Q: What is the starting design, and how does it sit?

A: It is a nanobody against a DUF1273 domain-containing protein from Clostridia.

Target: MVIAFLGHSDFIGWAEYESTMMHLLKAIIGEEAVDFYLGGYGNFDSFAYECCRKYKLNNKRCNLVFVTPYVTEEYQRTRLQYEKERYDCILYPEIEDKPLRFAITYRNRAMIDSADVVIAYIRKTYGGAYKTYRYAIGKNKTVINLADEEALQRFCI

Starting binder: DVQLVESGGGLVQPGGSLRLSCAASGRISSSNPMGWFRQAPGKEREFVVAILPGGRIMDAVSLEGRFTISRDNAKNTVYLQINSLRPEDTAVYYCASTRSGSNGGVVRPEFYDYWGQGTLVTVSS

Backbone model:
Amino acid sequence: MVIAFLGHSDFIGWAEYESTMMHLLKAIIGEEAVDFYLGGYGNFDSFAYECCRKYKLNNKRCNLVFVTPYVTEEYQRTRLQYEKERYDCILYPEIEDKPLRFAITYRNRAMIDSADVVIAYIRKTYGGAYKTYRYAIGKNKTVINLADEEALQRFCI
Amino acid sequence: DVQLVESGGGLVQPGGSLRLSCAASGRISSSNPMGWFRQAPGKEREFVVAILPGGRIMDAVSLEGRFTISRDNAKNTVYLQINSLRPEDTAVYYCASTRSGSNGGVVRPEFYDYWGQGTLVTVSS
């Protein structure tokens, strides 16, 4: 099972949503092996990373996967070396032929394309996170929005 | 109807390099993931590296970038380049694939339906 995460970079709901996220992960994953696709820059992405890291402490069949936003030699030699220490595996998207200004967009789409489930926090109908959310819906992915209380009722019991 | 055949294994000295090949036949193409795994004596099968549809690469952080995968679509063959060989790299190396449309789970042996017989790499001084 592959779980990907997307949400607003200005997310401030850590205390409010941590218990919900941990419960949701258990409900979705059950006894299956899971790979968490991670690597965003925003506050929600940091929140997702820490929740997945906590999940891994008690679940041996779990991998933290960093999906790199850049594949340039400079990035790989510098920033990527720092990120590697926090993960089990690195996924290198095929983005070498894309303009660098769109690298984040293409990385996010690669994460969504690989995912079985997308856990989101989307409250705004604009911006990069919302556009990625719409991409996931258009690809007919299973998307669970933490900002949607009705969607969560299925898993909170 | 799928066959995977590894080749290129052998005895090498520490610090050397080796290139393994995996020729795929049957209904496996560049739209299917191809992974390399290894199994040292007395250990479980370990993920090394995979190439996914669209040319995306997944590697294991613990192997420190010494293992590089590439694909030749015309020959329907993937390669594993192993550099800076160490005695701990001594193992049987397996290539694997699946006809599944999902790209998730490529780091796990149970994701793959088809396996080669393996090729032995021995690193000794």

All structures and binding effects here are computed, not observed. Numbering is sequential along each chain, not an antibody scheme.

Binder Ile57, Asp59 and Val61 form backbone hydrogen bonds with target Tyr92, Ile90 and Asp88, along a strand edge. Binder Met58 and Phe47 pack against the target, while CDR3's Arg108 and Glu110 form salt bridges with target Asp35 and Arg61. Each trial mutates the incumbent, the best binder so far.

Q: Gly104 in CDR3 grazes target Val2 and Ser114. Is p.Gly104Leu likely to strengthen binding?

A: No, it is predicted to weaken it greatly. No reliable pose emerges, perhaps because the loop needs glycine's small size or flexibility.

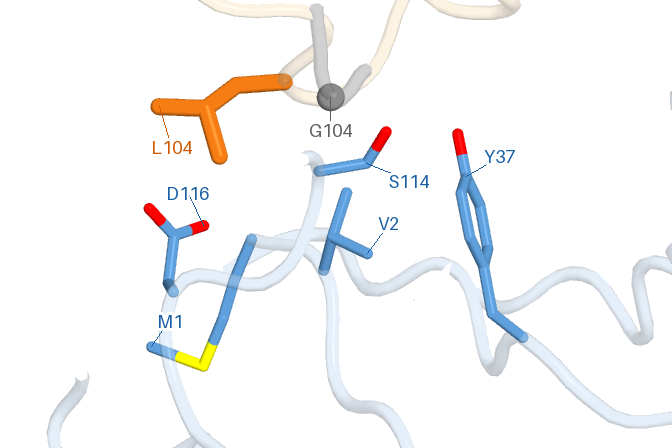
Position 104 in p.Gly104Leu, with the old residue gray, the new orange, and target residues including Val2 and Ser114 blue. Throughout, dashed lines are the polar contacts of just the one model drawn; the discussion ignores those that don't recur across predictions.

Q: In CDR2, Arg56 touches target Pro93 and Glu94 and hydrogen-bonds to Ser114; Ile57 lies against target Tyr92. With p.Arg56Leu and p.Ile57Leu, would predicted binding get stronger?

A: Yes, it is predicted to, and this becomes the incumbent. Leu57 keeps the same contacts, while Leu56 moves onto target Leu91. That hydrophobic pairing may help, though neither mutation is isolated.

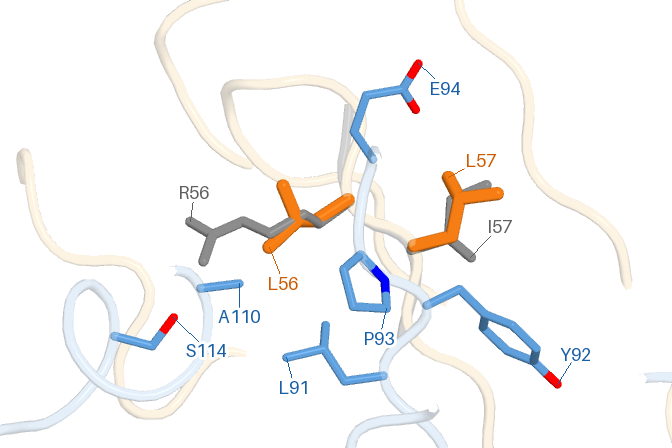
p.Arg56Leu and p.Ile57Leu beside target Leu91, Tyr92 and Pro93.

Q: Gly55 brushes target Glu94; Arg108 contacts target Ala33, the Val34 backbone and Asp35. Could p.Gly55Leu with p.Arg108Lys give a tighter modelled hold?

A: No, a far looser hold is predicted. Leu55 packs against target Glu94, and Lys108 trades the salt bridge for target Arg61 and the Lys60 backbone. Replacing glycine may strain CDR2, but either mutation could be responsible.

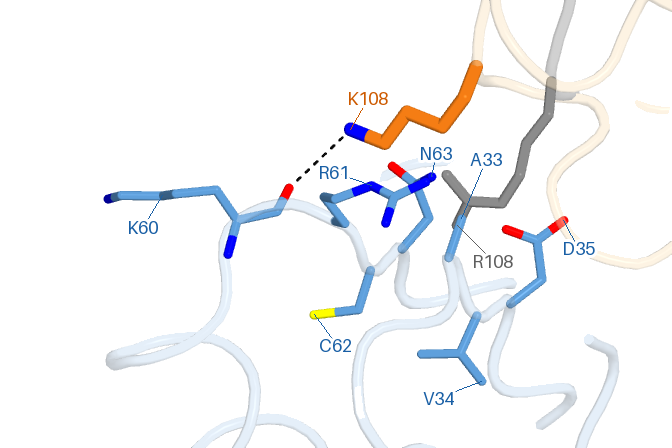
p.Arg108Lys near target Asp35, Lys60 and Arg61.

Q: Leu56 rests on target Leu91, and Leu57 on target Tyr92. Are p.Leu56Lys and p.Leu57Glu predicted to give the target a stronger partner?

A: No, a much weaker one is expected. Glu57 retains the contacts, but Lys56 leaves target Leu91 for Pro93 and Ala110. Charges may suit this largely nonpolar surface poorly.

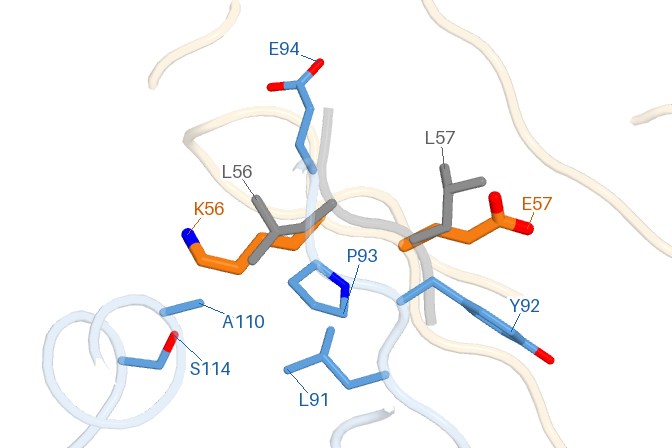
p.Leu56Lys and p.Leu57Glu near target Leu91, Tyr92, Pro93 and Ala110.

Q: Leu57 contacts target Tyr92, while Pro109 has no steady partner. Is weaker binding predicted with p.Leu57Ile and p.Pro109Glu?

A: No, comparable binding is expected, so the incumbent stays. Ile57 makes the same contacts and Glu109 finds none. This suggests the earlier gain came mainly from Leu56.

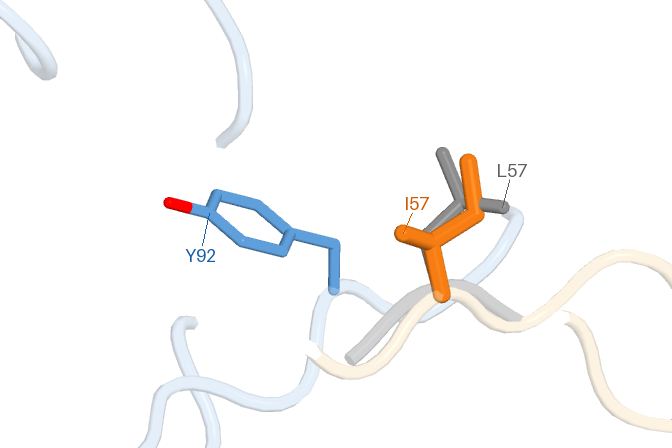
p.Leu57Ile beside target Tyr92.

Q: Gly104 skims target Val2 and Ser114, and Glu110 now only brushes target Arg61. Are p.Gly104Pro and p.Glu110Asn likely to strengthen binding?

A: No, they are predicted to weaken it. Pro104 grazes target Val2 and Asp116, and Asn110 has no lasting contact. A stiffer loop or the lost charge could explain it.

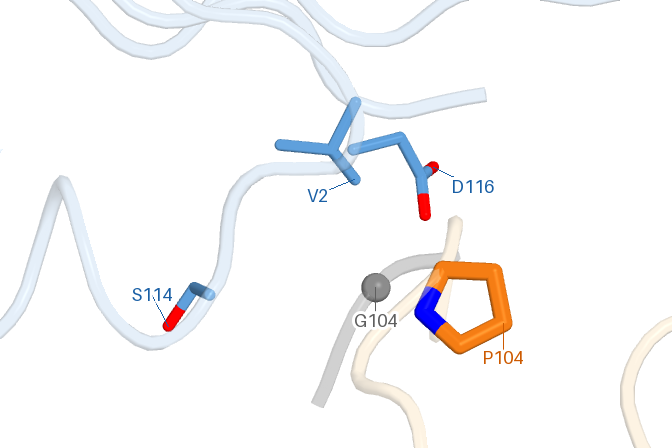
p.Gly104Pro near target Val2, Ser114 and Asp116.

Q: Gly55 lightly touches target Glu94. If the binder carried p.Gly55Tyr, would computed binding get stronger?

A: No, it is predicted to weaken sharply. Tyr55 packs against target Leu91, Pro93, Ala110 and Ser114, hydrogen-bonding to the last two. But the pose shifts, and binder Leu56, Leu57 and Met58 lose their packing on target Leu91, Tyr92 and Tyr37, respectively. The bulky ring seems to gain contacts at its neighbours' expense.

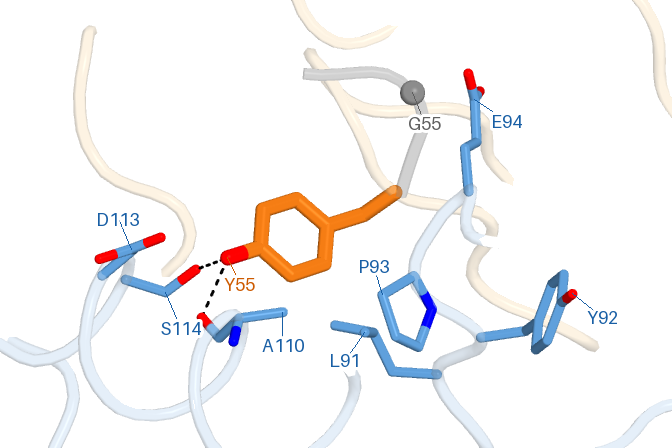
p.Gly55Tyr near target Leu91, Pro93, Ala110 and Ser114, with the old binder laid onto the new pose.

Q: Leu56 touches target Leu91; Met58 nestles among target Tyr37, Val65, Cys89 and Leu91. Could p.Leu56Arg with p.Met58Pro tighten the modelled hold?

A: No, the predicted hold is far looser, with no dependable pose. Arg56 is compatible with the starting pose, so suspicion falls on proline, which lacks methionine's reach and distorts strands.

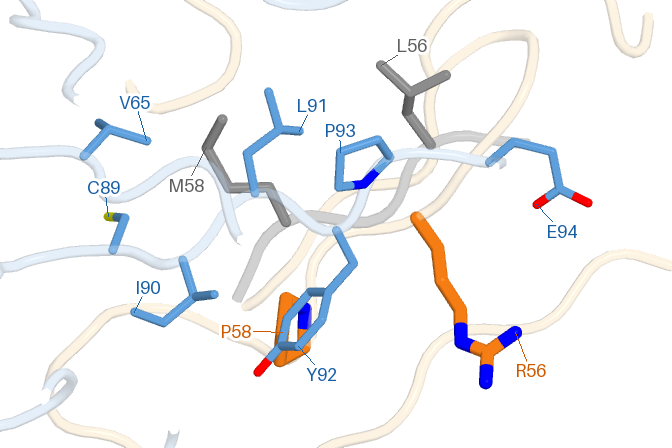
p.Met58Pro and p.Leu56Arg near target Val65, Cys89 and Leu91, with the variant laid onto the earlier pose.

Q: Leu57 packs against target Tyr92, and Asn103 against target Ser114. Are p.Leu57Gly and p.Asn103Asp expected to make a stronger partner?

A: No, a weaker one is predicted. Gly57 keeps only the backbone bond. Asp103 adds a hydrogen bond to target Ser114, and binder Leu52 reaches target Leu91, yet glycine may leave the strand too flexible.

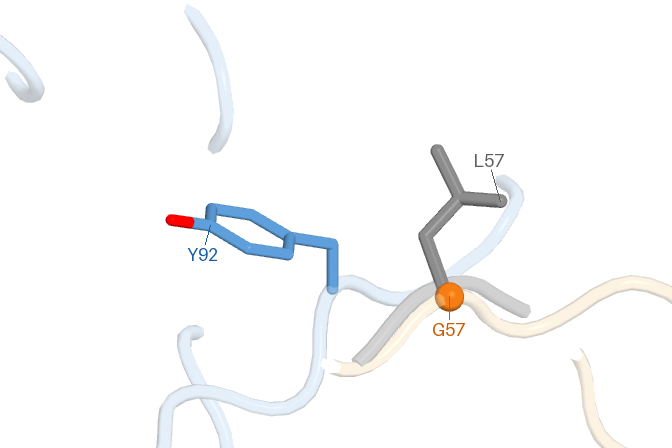
p.Leu57Gly beside target Tyr92.

Q: Leu57 both packs and bonds with target Tyr92; Gly101 has no steady contact. Is weaker binding expected with p.Leu57Thr and p.Gly101Thr?

A: No, better binding is predicted, and both are carried forward. Thr57 keeps only the backbone bond, and Thr101 makes no steady contact, so contacts don't explain the gain. Threonine's preference for strands, or a steadier CDR3, might.

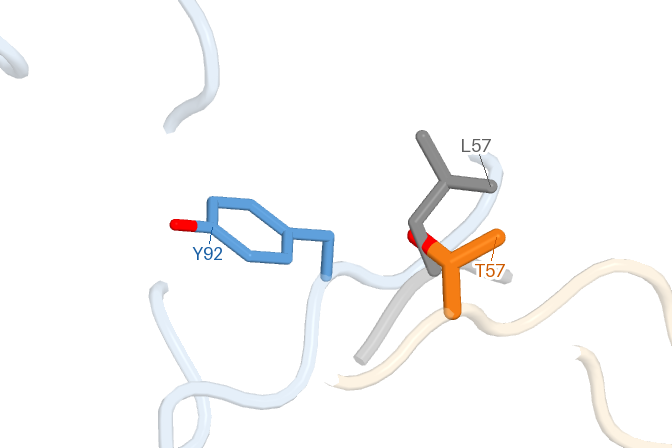
p.Leu57Thr beside target Tyr92.

Q: Met58 touches target Tyr37, Val65, Cys89 and Leu91; Arg108 engages target Ala33, Val34, Asp35 and Arg61. Are p.Met58Leu and p.Arg108Val likely to strengthen binding?

A: No, they are expected to weaken it. Leu58 retains only target Leu91, and Val108 only target Ala33. Branched leucine may not reach where methionine's flexible chain does, though the two effects aren't separated.

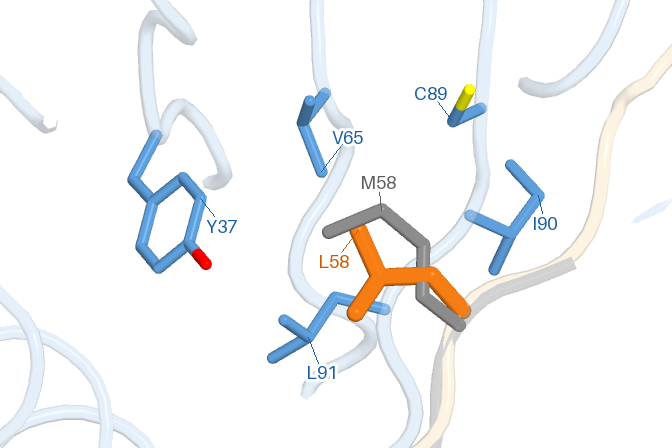
p.Met58Leu near target Tyr37, Val65, Cys89 and Leu91.

Q: Leu56 lies on target Leu91, and Asn103 hydrogen-bonds to target Ser114. With p.Leu56Ala and p.Asn103Gly, would computed binding get stronger?

A: No, predicted binding stays about the same, and neither is kept. Ala56 touches target Pro93, and Gly103 grazes target Tyr37. Binder Leu52, Val61 and Val107 pick up target Leu91, Tyr87 and Cys89, respectively, which may compensate.

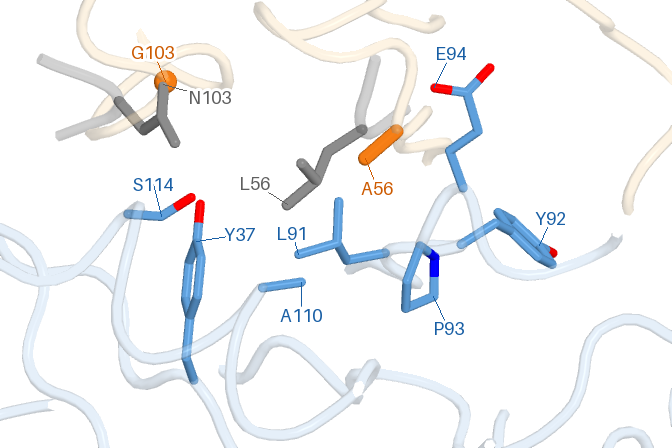
p.Leu56Ala and p.Asn103Gly near target Tyr37, Leu91, Pro93 and Ser114.

Q: Arg108 forms a salt bridge with target Asp35 and bonds to the Val34 and Arg61 backbones. Could p.Arg108Ser tighten the predicted hold?

A: No, the modelled hold stays similar, so the incumbent remains. Ser108 merely brushes target Ala33, while binder Val107 gains target Cys89. The salt bridge appears dispensable, perhaps because water competes for these charges.

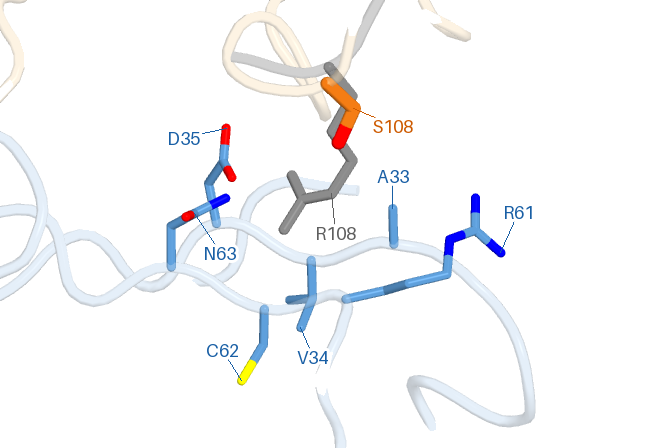
p.Arg108Ser near target Ala33, Asp35 and Arg61.

Q: Asn103 bonds to target Ser114, and Gly104 skims target Met1 and Val2. Are p.Asn103Leu and p.Gly104Leu expected to make a stronger partner?

A: No, a far weaker one is predicted. Leu103 packs against target Ser114, and Leu104 against target Met1, Val2 and Asp116. Binder Val107 gains target Cys89, but binder Met58 loses target Val65. Bulk at 104 may disturb the main contact patch.

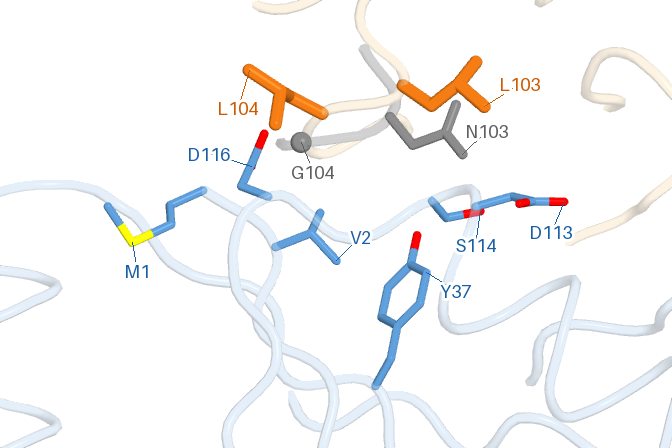
p.Asn103Leu and p.Gly104Leu near target Met1, Val2, Ser114 and Asp116.

Q: Thr57 shares a backbone bond with target Tyr92; Gly104 grazes target Met1 and Val2. Is weaker binding expected with p.Thr57Lys and p.Gly104Tyr?

A: Yes, much weaker binding is predicted. Lys57 keeps the bond, and Tyr104 only brushes target Val2. Losing glycine is again a plausible cause, though lysine may contribute.

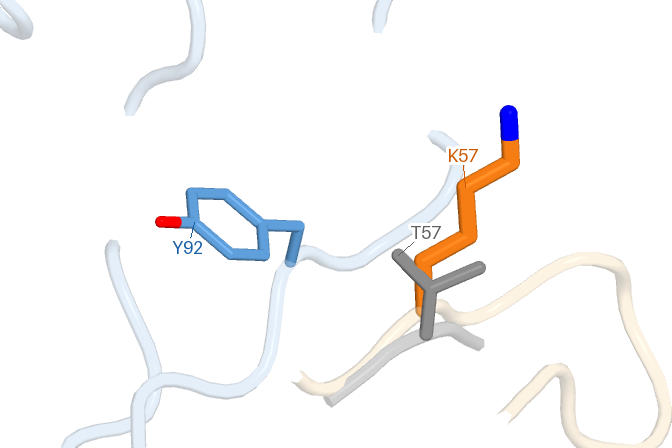
p.Thr57Lys beside target Tyr92.

Q: Arg108 contacts target Ala33, Val34, Asp35 and Arg61. Is p.Arg108Tyr likely to strengthen binding?

A: Yes, it is predicted to, and it joins the incumbent. Tyr108 packs against target Ala33 and Arg61 and hydrogen-bonds to the Cys62 backbone, while binder Gly105's backbone bonds to target Asp35. The ring probably offers broad packing without placing a positive charge beside the target's arginine.

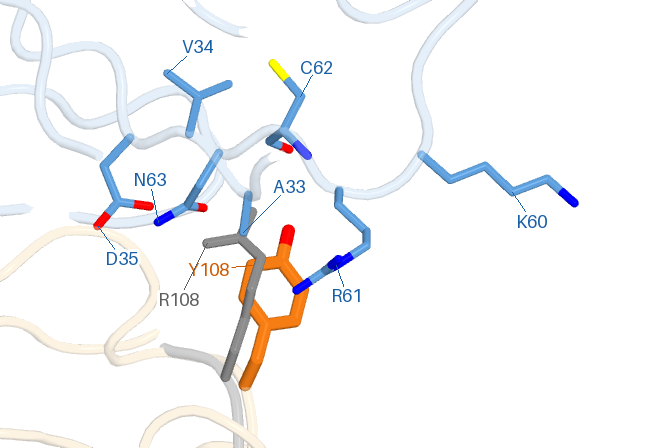
p.Arg108Tyr near target Ala33, Asp35, Arg61 and Cys62.

Q: Thr57 bonds to target Tyr92's backbone, and Val106 brushes target Asp35. With p.Thr57Val and p.Val106Thr, would predicted binding get stronger?

A: No, it is expected to stay about the same, so neither is adopted. Val57 adds packing on target Tyr92, Thr106 still grazes target Asp35, and binder Asn103 packs against target Ser114. Valine and threonine are similar in shape, which may make them interchangeable here.

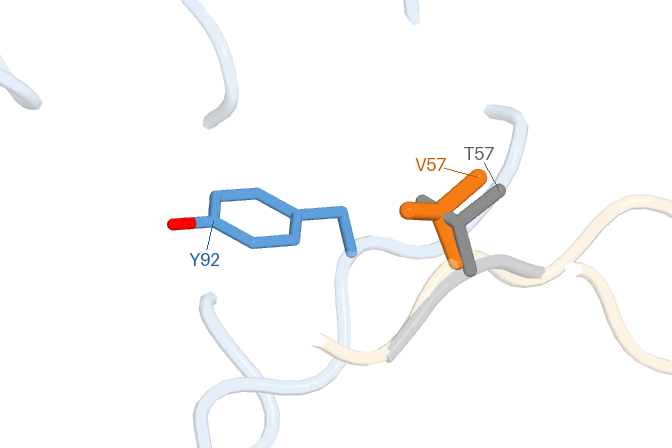
p.Thr57Val beside target Tyr92.

Q: Arg99 in CDR3 has no steady target contact. Could p.Arg99Ala tighten the modelled hold?

A: No, the predicted hold stays similar, and Arg99 remains. Ala99 makes no steady contact either, so this side chain probably matters little.

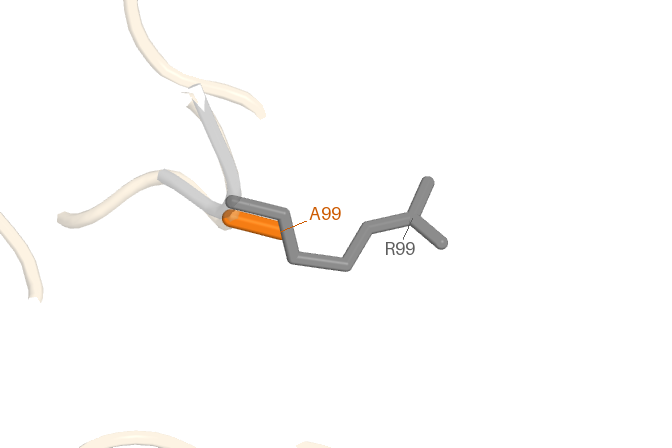
p.Arg99Ala, with no target residue close enough to draw.

Q: Which design is best overall?

A: The one carrying p.Arg56Leu, p.Ile57Thr, p.Gly101Thr and p.Arg108Tyr. It is predicted to bind far better than the start, with a confidently modelled interface.

Final binder: DVQLVESGGGLVQPGGSLRLSCAASGRISSSNPMGWFRQAPGKEREFVVAILPGGLTMDAVSLEGRFTISRDNAKNTVYLQINSLRPEDTAVYYCASTRSTSNGGVVYPEFYDYWGQGTLVTVSS

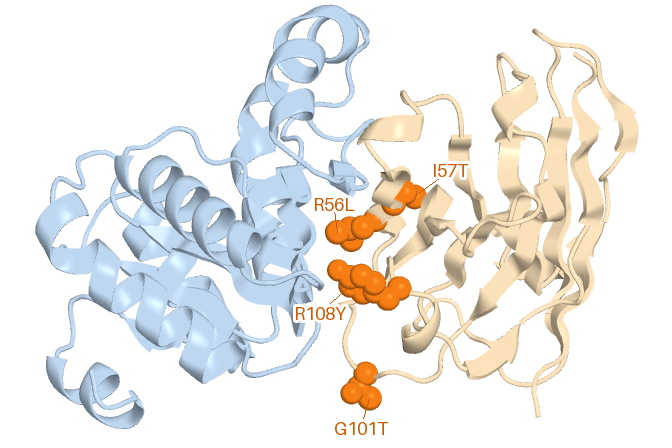
The final complex, target pale blue and binder pale orange, with side chains that differ from the start as orange spheres.

Q: What does this target want from a binder?

A: The predictions favor backbone pairing of binder residues 57, 59 and 61 with target Tyr92, Ile90 and Asp88. Around it, they favor Met58 reaching target Tyr37, Val65, Cys89 and Leu91, a nonpolar residue such as leucine at 56, and an uncharged residue such as threonine or valine at 57. Binder Phe47, Asp59 and Val61 also make side-chain contacts, though no trial varies them. At 108, tyrosine against target Ala33 and Arg61 is preferred to the salt-bridging arginine.

They disfavor replacing binder Gly55 or Gly104, even when that adds contacts. Leucine or proline at 58, and charge or glycine at 57, also look unpromising, although these appear only alongside other mutations.